# Fitting a nanobody to an acidic helix and an open strand edge

The site on this target, a metallopeptidase family protein from Actinomycetes, posed a mixed chemical problem. A helix presented nonpolar side chains among many carboxylates, while a neighbouring strand offered backbone groups for hydrogen bonding. A binder had to cover the nonpolar surface without stripping water from charges that it could not pair.

Target sequence: MRGPGVLPARLGTPALRTARERFDELVLDIVTEVDDRWQDRLGLVEYAVEDAPQIPDDWDPSTVPLSSLIRGSGARPTRLVLFRRPIEHRCETRSELEALVLTVVVEQVAELLGIDAAEVDPRYDAG

Starting nanobody: DVQLVESGGGLVQPGGSLRLSCAASGFIFIVEAEGWFRQAPGKEREFIGSILQDGGLIFYAVSEKGRFTISRDNSKNTLYLQMNSLRPEDTAVYYCAALNSIHISPPIYWGQGTLVTVSS

The two are predicted to dock like this:
């Protein structure tokens, strides 16, 4: 193991990632796996997590978006945003969370590629 | 002897901008991603985002509608964090880090940090 013993004391908490870090890492793991499989066709994609979309106060809660996709143009890369609170709100277990994040990512990548979601990742229809 | 050196921190007014730099020096044995973290006093550390070394993916954990932008200049082996529309709650020590590609914690190497203070 290579010398990481220079971590600041506050960051060296012995236990665990924060809950936010766990969500971020889950999203990162999934987007990295999917992006790697399709990188030749996707090009550079920016992935981001935000807490919530901007929506009007009177918006129907059952239709709050889980993600936002902004197609790139010119020098601007495509940007896929996942909204953490809406996603978490729909899930009670870690397993449900993992499945929903995968579904959201795969469906958006499928739209970018113009192919069926089932073709993007074999785990997509495992539920 | 890998060193990561952050620079560009300082005092800035709300609404202002700063560009942080992270210069890497020495030999880097296994570095698959580079990223930014921050920690305000008394708060948990916060992962900001990362860029994979193959250049194929940028990830943002903290996104304020594009307020922060991560980039690299490969010719200078330098990682950047551009921060716009800064707010007092962005006050923190900012660290760059060398990361394993499949895990953001724990980092392989950290810089010593650069302080950003946002106050009027």
């Amino acid at each position: 193991m290579r010398g990481p013993g220079v971590l600041p004391a506050r960051l060296g908490t012995p236990a665990l990632r924060t809950a936010r870090e766990r969500f971020d890492e889950l999203v990162l793991d999934i987007v990295t796996e999917v992006d790697d499989r399709w990188q030749d066709r996707l090009g550079l994609v920016e992935y981001a997590v935000e807490d919530a979309p901007q929506i009007p106060d009177d918006w129907d809660p059952s239709t709050v978006p889980l993600s936002s996709l902004i197609r790139g143009s010119g020098a601007r890369p495509t940007r896929l945003v996942l909204f953490r609170r809406p996603i978490e709100h729909r899930c009670e277990t870690r397993s449900e969370l993992e499945a929903l994040v995968l579904t959201v990512v795969v469906e958006q990548v499928a739209e970018l590629l113009g192919i069926d979601a089932a073709e993007v990742d074999p785990r997509y229809d495992a539920g | 002897d890998v060193q990561l050196v952050e620079s560009g921190g300082g005092l800035v007014q709300p609404g202002g901008s700063l560009r942080l730099s992270c210069a890497a020096s020495g030999f880097i044995f296994i570095v698959e991603a580079e990223g930014w973290f921050r920690q305000a006093p008394g708060k948990e550390r916060e992962f900001i985002g990362s860029i994979l070394q193959d250049g194929g993916l940028i990830f943002y954990a903290v996104s304020e509608k594009g307020r922060f932008t991560i980039s690299r200049d490969n010719s200078k082996n330098t990682l950047y964090l551009q921060m716009n529309s800064l707010r007092p709650e962005d006050t923190a020590v900012y660290y760059c880090a060398a990361l394993n590609s499949i895990h953001i914690s724990p980092p392989i190497y950290w810089g010593q940090g650069t302080l950003v203070t946002v106050s009027s």

All structures and binding effects described here were computed, not measured. Residues are numbered sequentially along each chain, without an antibody numbering scheme.

Initially, binder I58 and Y60 paired their backbones with the target strand at Y47 and V49. Binder F59 lay between helix and strand, against target D24, V27, L28, Y47 and V49. Each step began from the best design so far, and its changes were carried forward only if predicted binding improved.

## 1. G56S and S105D

With G56S and S105D, the binder was predicted to underperform the starting design. G56 in CDR2 had lain loosely near target Q39 and L44, and S105 in CDR3 had grazed target R17. The variant could not be placed reliably, so contacts could not explain the loss. Neither change was kept.

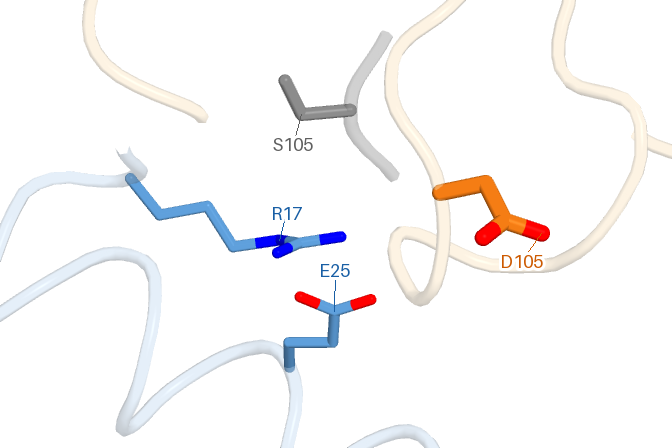
S105D near target R17 and E25, with the variant laid onto the earlier pose (old side chain gray, new orange, target residues blue). Throughout, dashed lines are the polar contacts of just the one model drawn; the text counts only contacts that most of the models share.

## 2. I58V and I102M

The binding outlook for I58V and I102M was likely neutral. The shorter valine retained the backbone bond to target Y47 but lost packing against L44 and E46. In CDR3, methionine reached target L28, while the pose shifted and binder I104 left target E25. Gains and losses may have cancelled, and the starting design stayed.

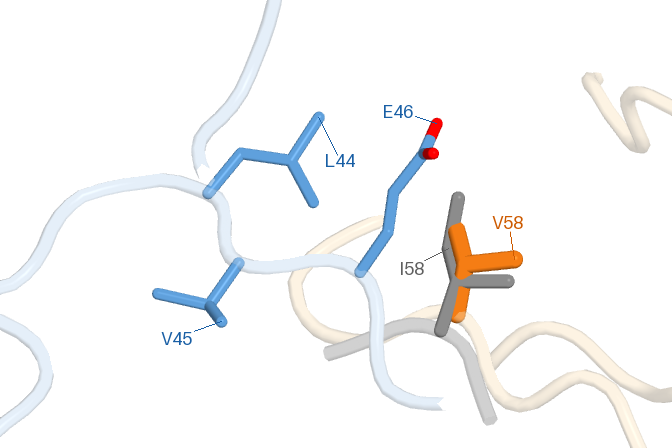
I58V beside target L44, V45 and E46.

## 3. L52K and D54N

For L52K and D54N, the computed verdict was a large gain. In CDR2, a leucine that had only brushed target T32 became a lysine forming a salt bridge with target D36. Asparagine turned a marginal contact with target Q39 into a hydrogen bond. Adding a positive charge and removing a negative one probably suited the acidic helix, although their contributions could not be separated. Both were kept.

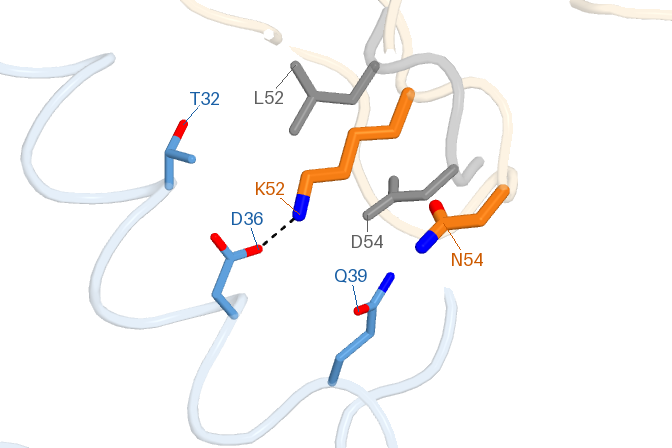
L52K and D54N with target T32, D36 and Q39.

## 4. F59Y and I104P

With F59Y and I104P included, the binder was expected to fall behind the best design so far. Tyrosine preserved the ring's contacts and added a hydrogen bond to target D24, while proline largely gave up CDR3 packing on target L28. The cost may have come from partly burying a hydroxyl, or from proline's shorter reach and constrained backbone. Both were dropped.

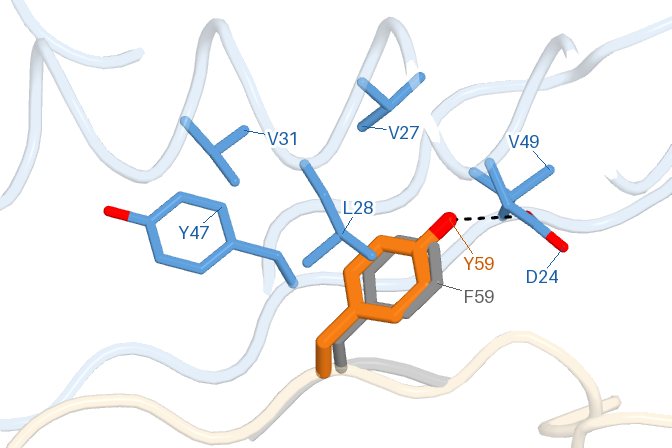
F59Y among target D24, V27, L28, V31, Y47 and V49.

## 5. K52Y and I58K

The predicted outlook for K52Y and I58K was strongly negative. Binder K58 gained a salt bridge to target E46, but tyrosine at 52 lost the bridge to target D36 and found no lasting partner. The pose shifted, and CDR3 lost contacts with target D29 and T32. A new ion pair on the strand apparently could not offset these losses along the helix, and the variant was discarded.

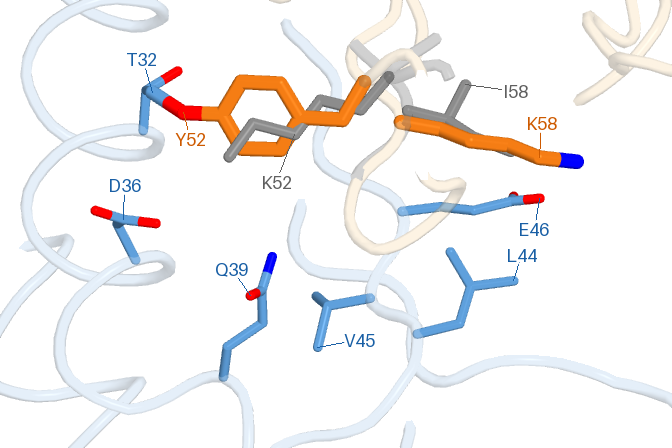
I58K and K52Y with target T32, D36, Q39, L44, V45 and E46.

## 6. G56L and L57M

G56L and L57M received a computed verdict of a gain. Where glycine had made little contact, leucine rested against target L44 and formed a backbone hydrogen bond with V45, extending the strand pairing. Methionine held the contacts with target T32, D35 and Y47 and also reached V31. Either change could have helped by covering more nonpolar surface, and both were carried forward.

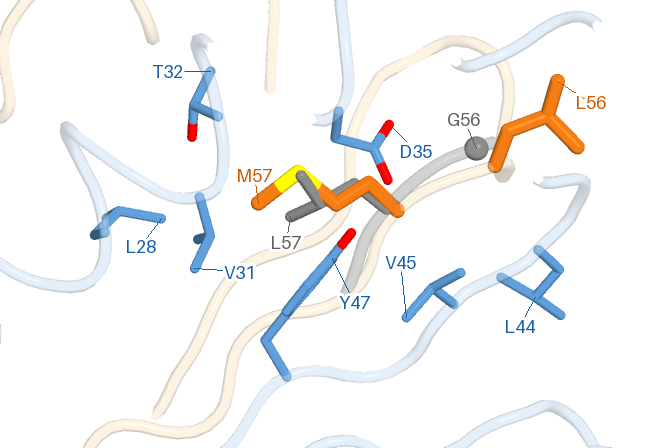
G56L and L57M against target L28, V31, T32, D35, L44, V45 and Y47.

## 7. K52R and L56S

A binder carrying K52R and L56S was predicted to track the best design so far closely. Arginine preserved the salt bridge to target D36, suggesting that either positive side chain could serve. Serine lost the contacts with target L44 and V45 but settled against Q39. Neither change was adopted.

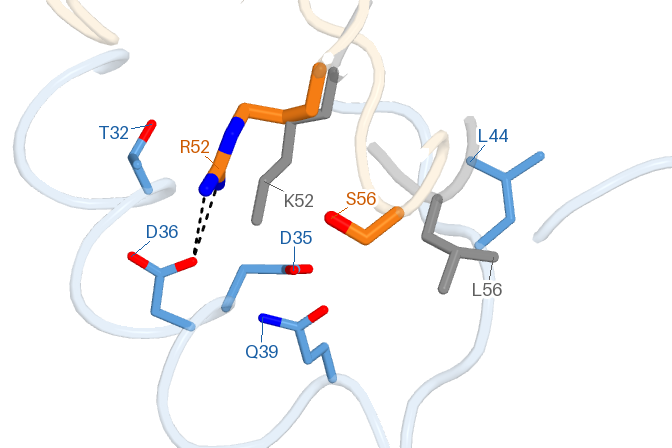
K52R and L56S near target T32, D35, D36, Q39 and L44.

## 8. N54L and F59G

The modelled outlook for N54L and F59G was strongly negative. Leucine lacked the amide that had bonded to target Q39, and glycine removed the ring between the target's helix and strand. No dependable pose emerged. Loss of the ring was a plausible cause, but the paired changes left that unproven. Both were rejected.

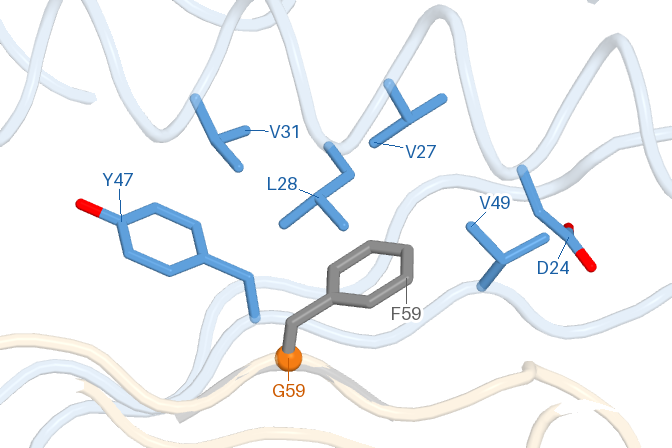
F59G, with the variant laid onto the earlier pose, among target D24, V27, L28, V31, Y47 and V49.

## 9. I102M and H103R

The predicted verdict on I102M and H103R was a gain. Neither CDR3 position had been in stable contact in the best design so far. Methionine now lay against target T32, while arginine stretched along D29 and T32 to form a salt bridge with E33. A long, positive side chain seemed well matched to this acidic stretch, although methionine may have shared the credit. Both were kept.

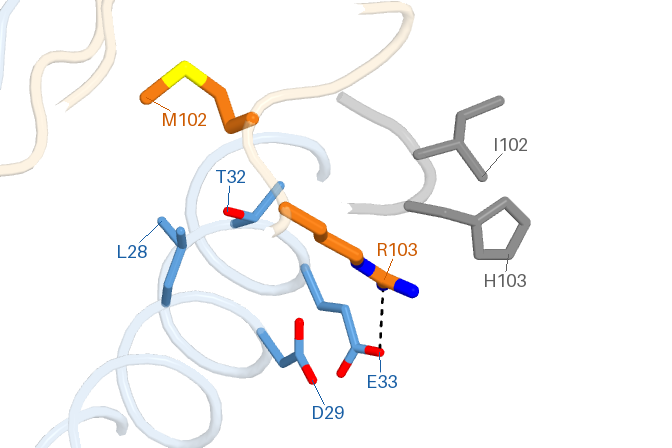
I102M and H103R, with the old binder laid onto the new pose, beside target L28, D29, T32 and E33.

## 10. L56S and R103S

With L56S and R103S, binding was expected to stay about level. Binder S56 hydrogen-bonded to target Q39, while binder N54 lost its bond to that residue. The salt bridge to target E33 disappeared, but contacts formed elsewhere, including binder M102 with target L28 and binder W110 with target L7. These may have compensated, so the bridge appeared dispensable here. The changes were not retained.

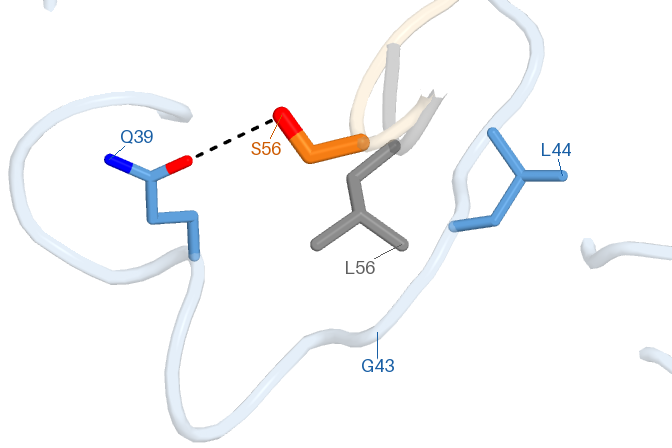
L56S near target Q39, G43 and L44.

## 11. I58F and M102L

The computed outlook for I58F and M102L was negative. Phenylalanine reproduced isoleucine's strand contacts, but the branched leucine only grazed target T32, where methionine had packed. Binder K52 also lost a salt bridge it had acquired with target D35, and binder R103 stopped packing on target D29. A looser fit along the helix may have been responsible. Neither change was kept.

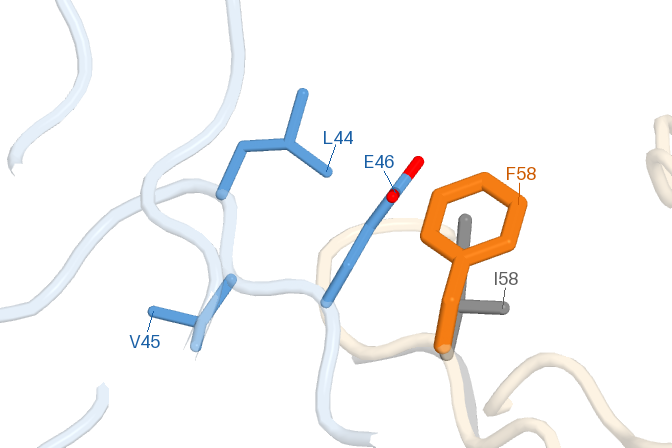
I58F beside target L44, V45 and E46.

## 12. I58E and Y109W

For I58E and Y109W, the predicted verdict was a large loss. Glutamate maintained the backbone pairing but brought a negative charge close to target E46 and gave up packing on L44. The pose also shifted. Since binder position 109 had no persistent contact before or after, charge repulsion was the likelier explanation. Both changes were discarded.

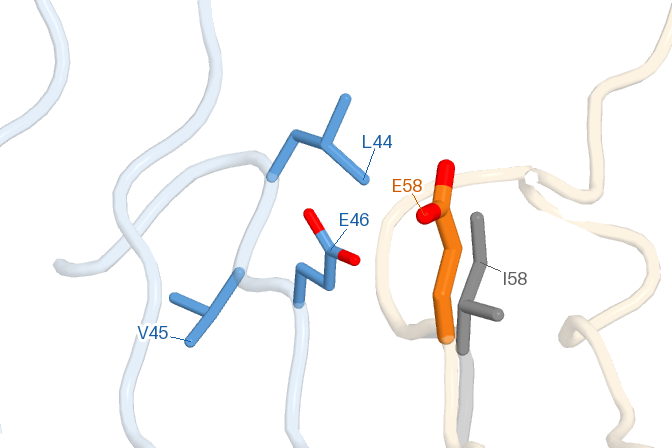
I58E beside target L44, V45 and E46.

## 13. K52H and G55I

With K52H and G55I, the binder was predicted to fall far behind the best design so far. Histidine, shorter than lysine and mostly uncharged, lost the salt bridges to target D35 and D36. Isoleucine lay against target T32, D36 and Q39, and binder N54 lost its hydrogen bond. Replacing polar partners with nonpolar bulk probably suited this patch poorly, and the pair was dropped.

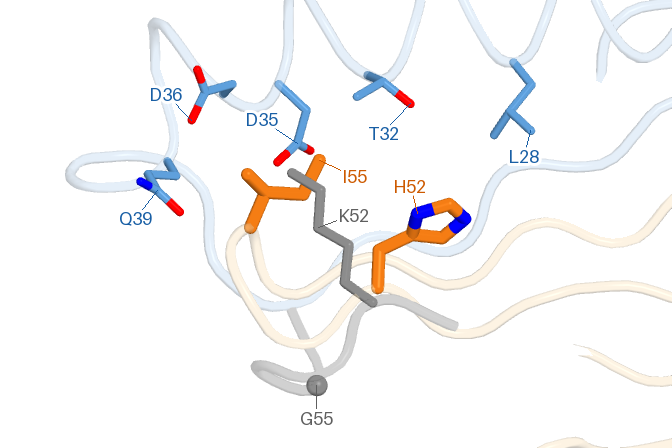
K52H and G55I, with the old binder laid onto the new pose, near target L28, T32, D35, D36 and Q39.

## 14. L56Y and I108L

The predicted outlook for L56Y and I108L was neutral. Tyrosine made only glancing contacts around target L44 and V45, while binder position 108 remained without a steady partner. The contacts did not explain why losing leucine's packing cost so little, although serine at 56 had also been tolerated in steps 7 and 10. The design stayed unchanged.

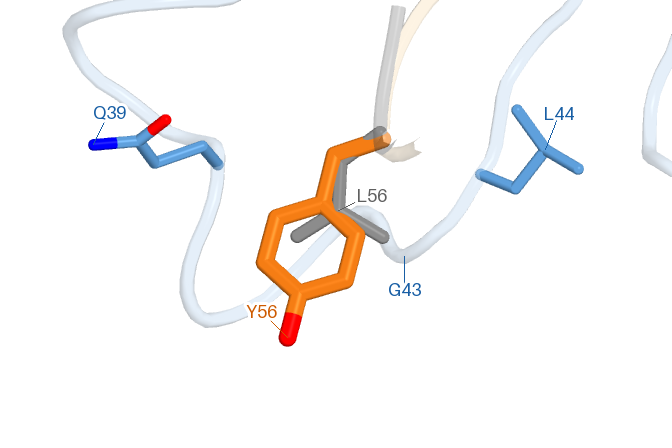
L56Y near target Q39, G43 and L44.

## 15. I104K and P106L

I104K and P106L drew a neutral computed verdict. Lysine only brushed target E25 and L28, where isoleucine had packed, and it formed no salt bridge. Leucine exchanged proline's contact with target G12 for a faint one with R10. Positive charge near an acid thus did not guarantee an ion pair. Neither change was adopted.

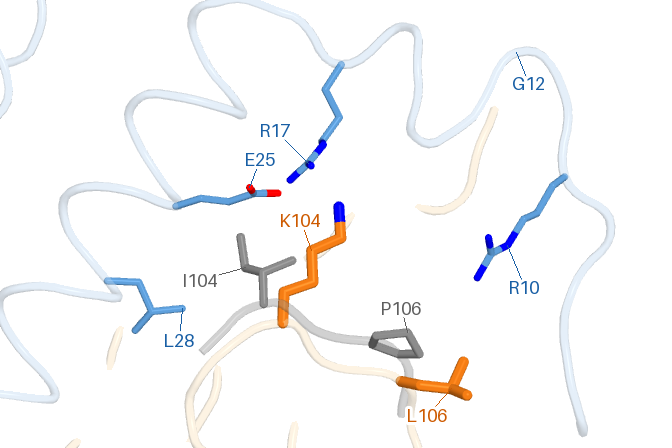
I104K and P106L with target R10, G12, R17, E25 and L28.

## 16. E32Y and N100K

With E32Y and N100K included, the binder was predicted to outbind the best design so far. Neither position, in CDR1 and CDR3 respectively, touched the target steadily before or after. Elsewhere, binder A61 and K65 gained hydrogen bonds to target R20 and E50, and binder M102 reached target L28, while binder V62 lost its packing. The effect seemed indirect, perhaps arising from altered loop shape or a more positive net charge facing an acidic target. Both were kept.

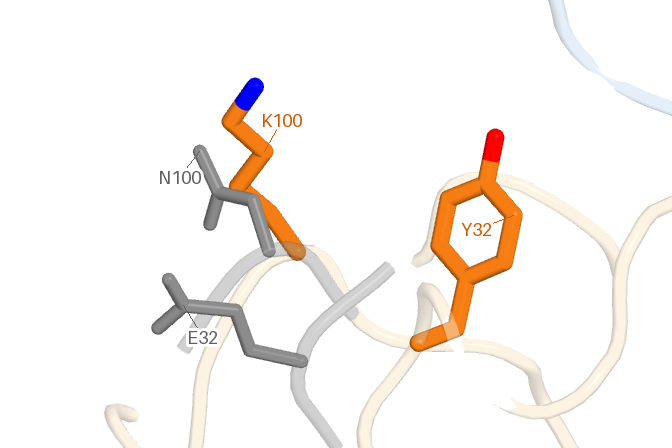
E32Y and N100K, with no target residue close enough to be drawn.

## 17. L56S and F59W

The modelled outlook for L56S and F59W was negative. Serine retained the backbone bond to target V45 and hydrogen-bonded to Q39. Tryptophan added contact with target V31, but binder Y60 lost its backbone bond to target V49, and binder F47 left target L28. Because L56S had appeared in neutral variants, the likelier cause was the larger ring disturbing its neighbours. Neither change was kept.

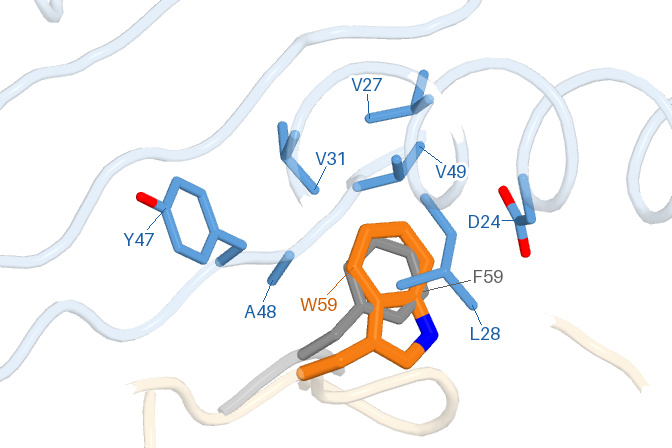
F59W among target D24, V27, L28, V31, Y47, A48 and V49.

## The resulting design and what the target favored

The best design overall came from step 16 and was predicted to bind far better than the start, with a confidently modelled interface. It carried E32Y, L52K, D54N, G56L, L57M, N100K, I102M and H103R.

Final nanobody: DVQLVESGGGLVQPGGSLRLSCAASGFIFIVYAEGWFRQAPGKEREFIGSIKQNGLMIFYAVSEKGRFTISRDNSKNTLYLQMNSLRPEDTAVYYCAALKSMRISPPIYWGQGTLVTVSS

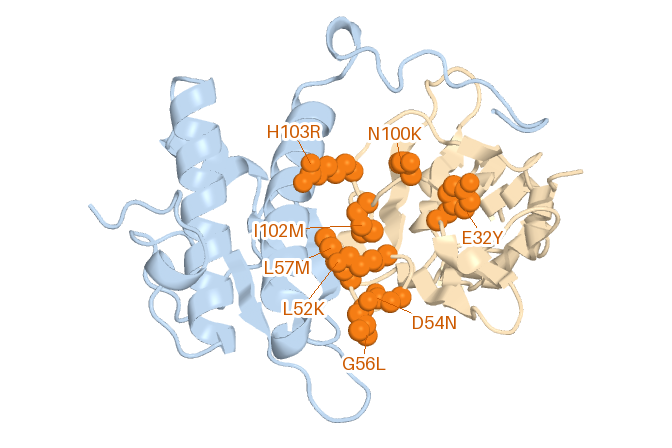
The final complex, with the target pale blue, the binder pale orange and side chains that differ from the start as orange spheres.

The predictions favored an interface built on binder residues 56 to 60, with backbone pairing to target V45, Y47 and V49. Phenylalanine was preferred at binder position 59, flanked by nonpolar M57 and I58. Leucine at 56 extended the pairing, though that position tolerated alternatives.

Along the acidic helix, the predictions favored lysine or arginine at binder position 52, within reach of target D36, together with neutral asparagine at 54. Binder M102 and R103 added nonpolar and charged contacts, and binder Y32 with K100 appeared to help indirectly.

The choices to avoid were an acid at binder position 58 beside target E46, loss of the positive charge at 52, and glycine, tyrosine or tryptophan at 59. Because every step paired its changes, these preferences for individual positions remained inferences.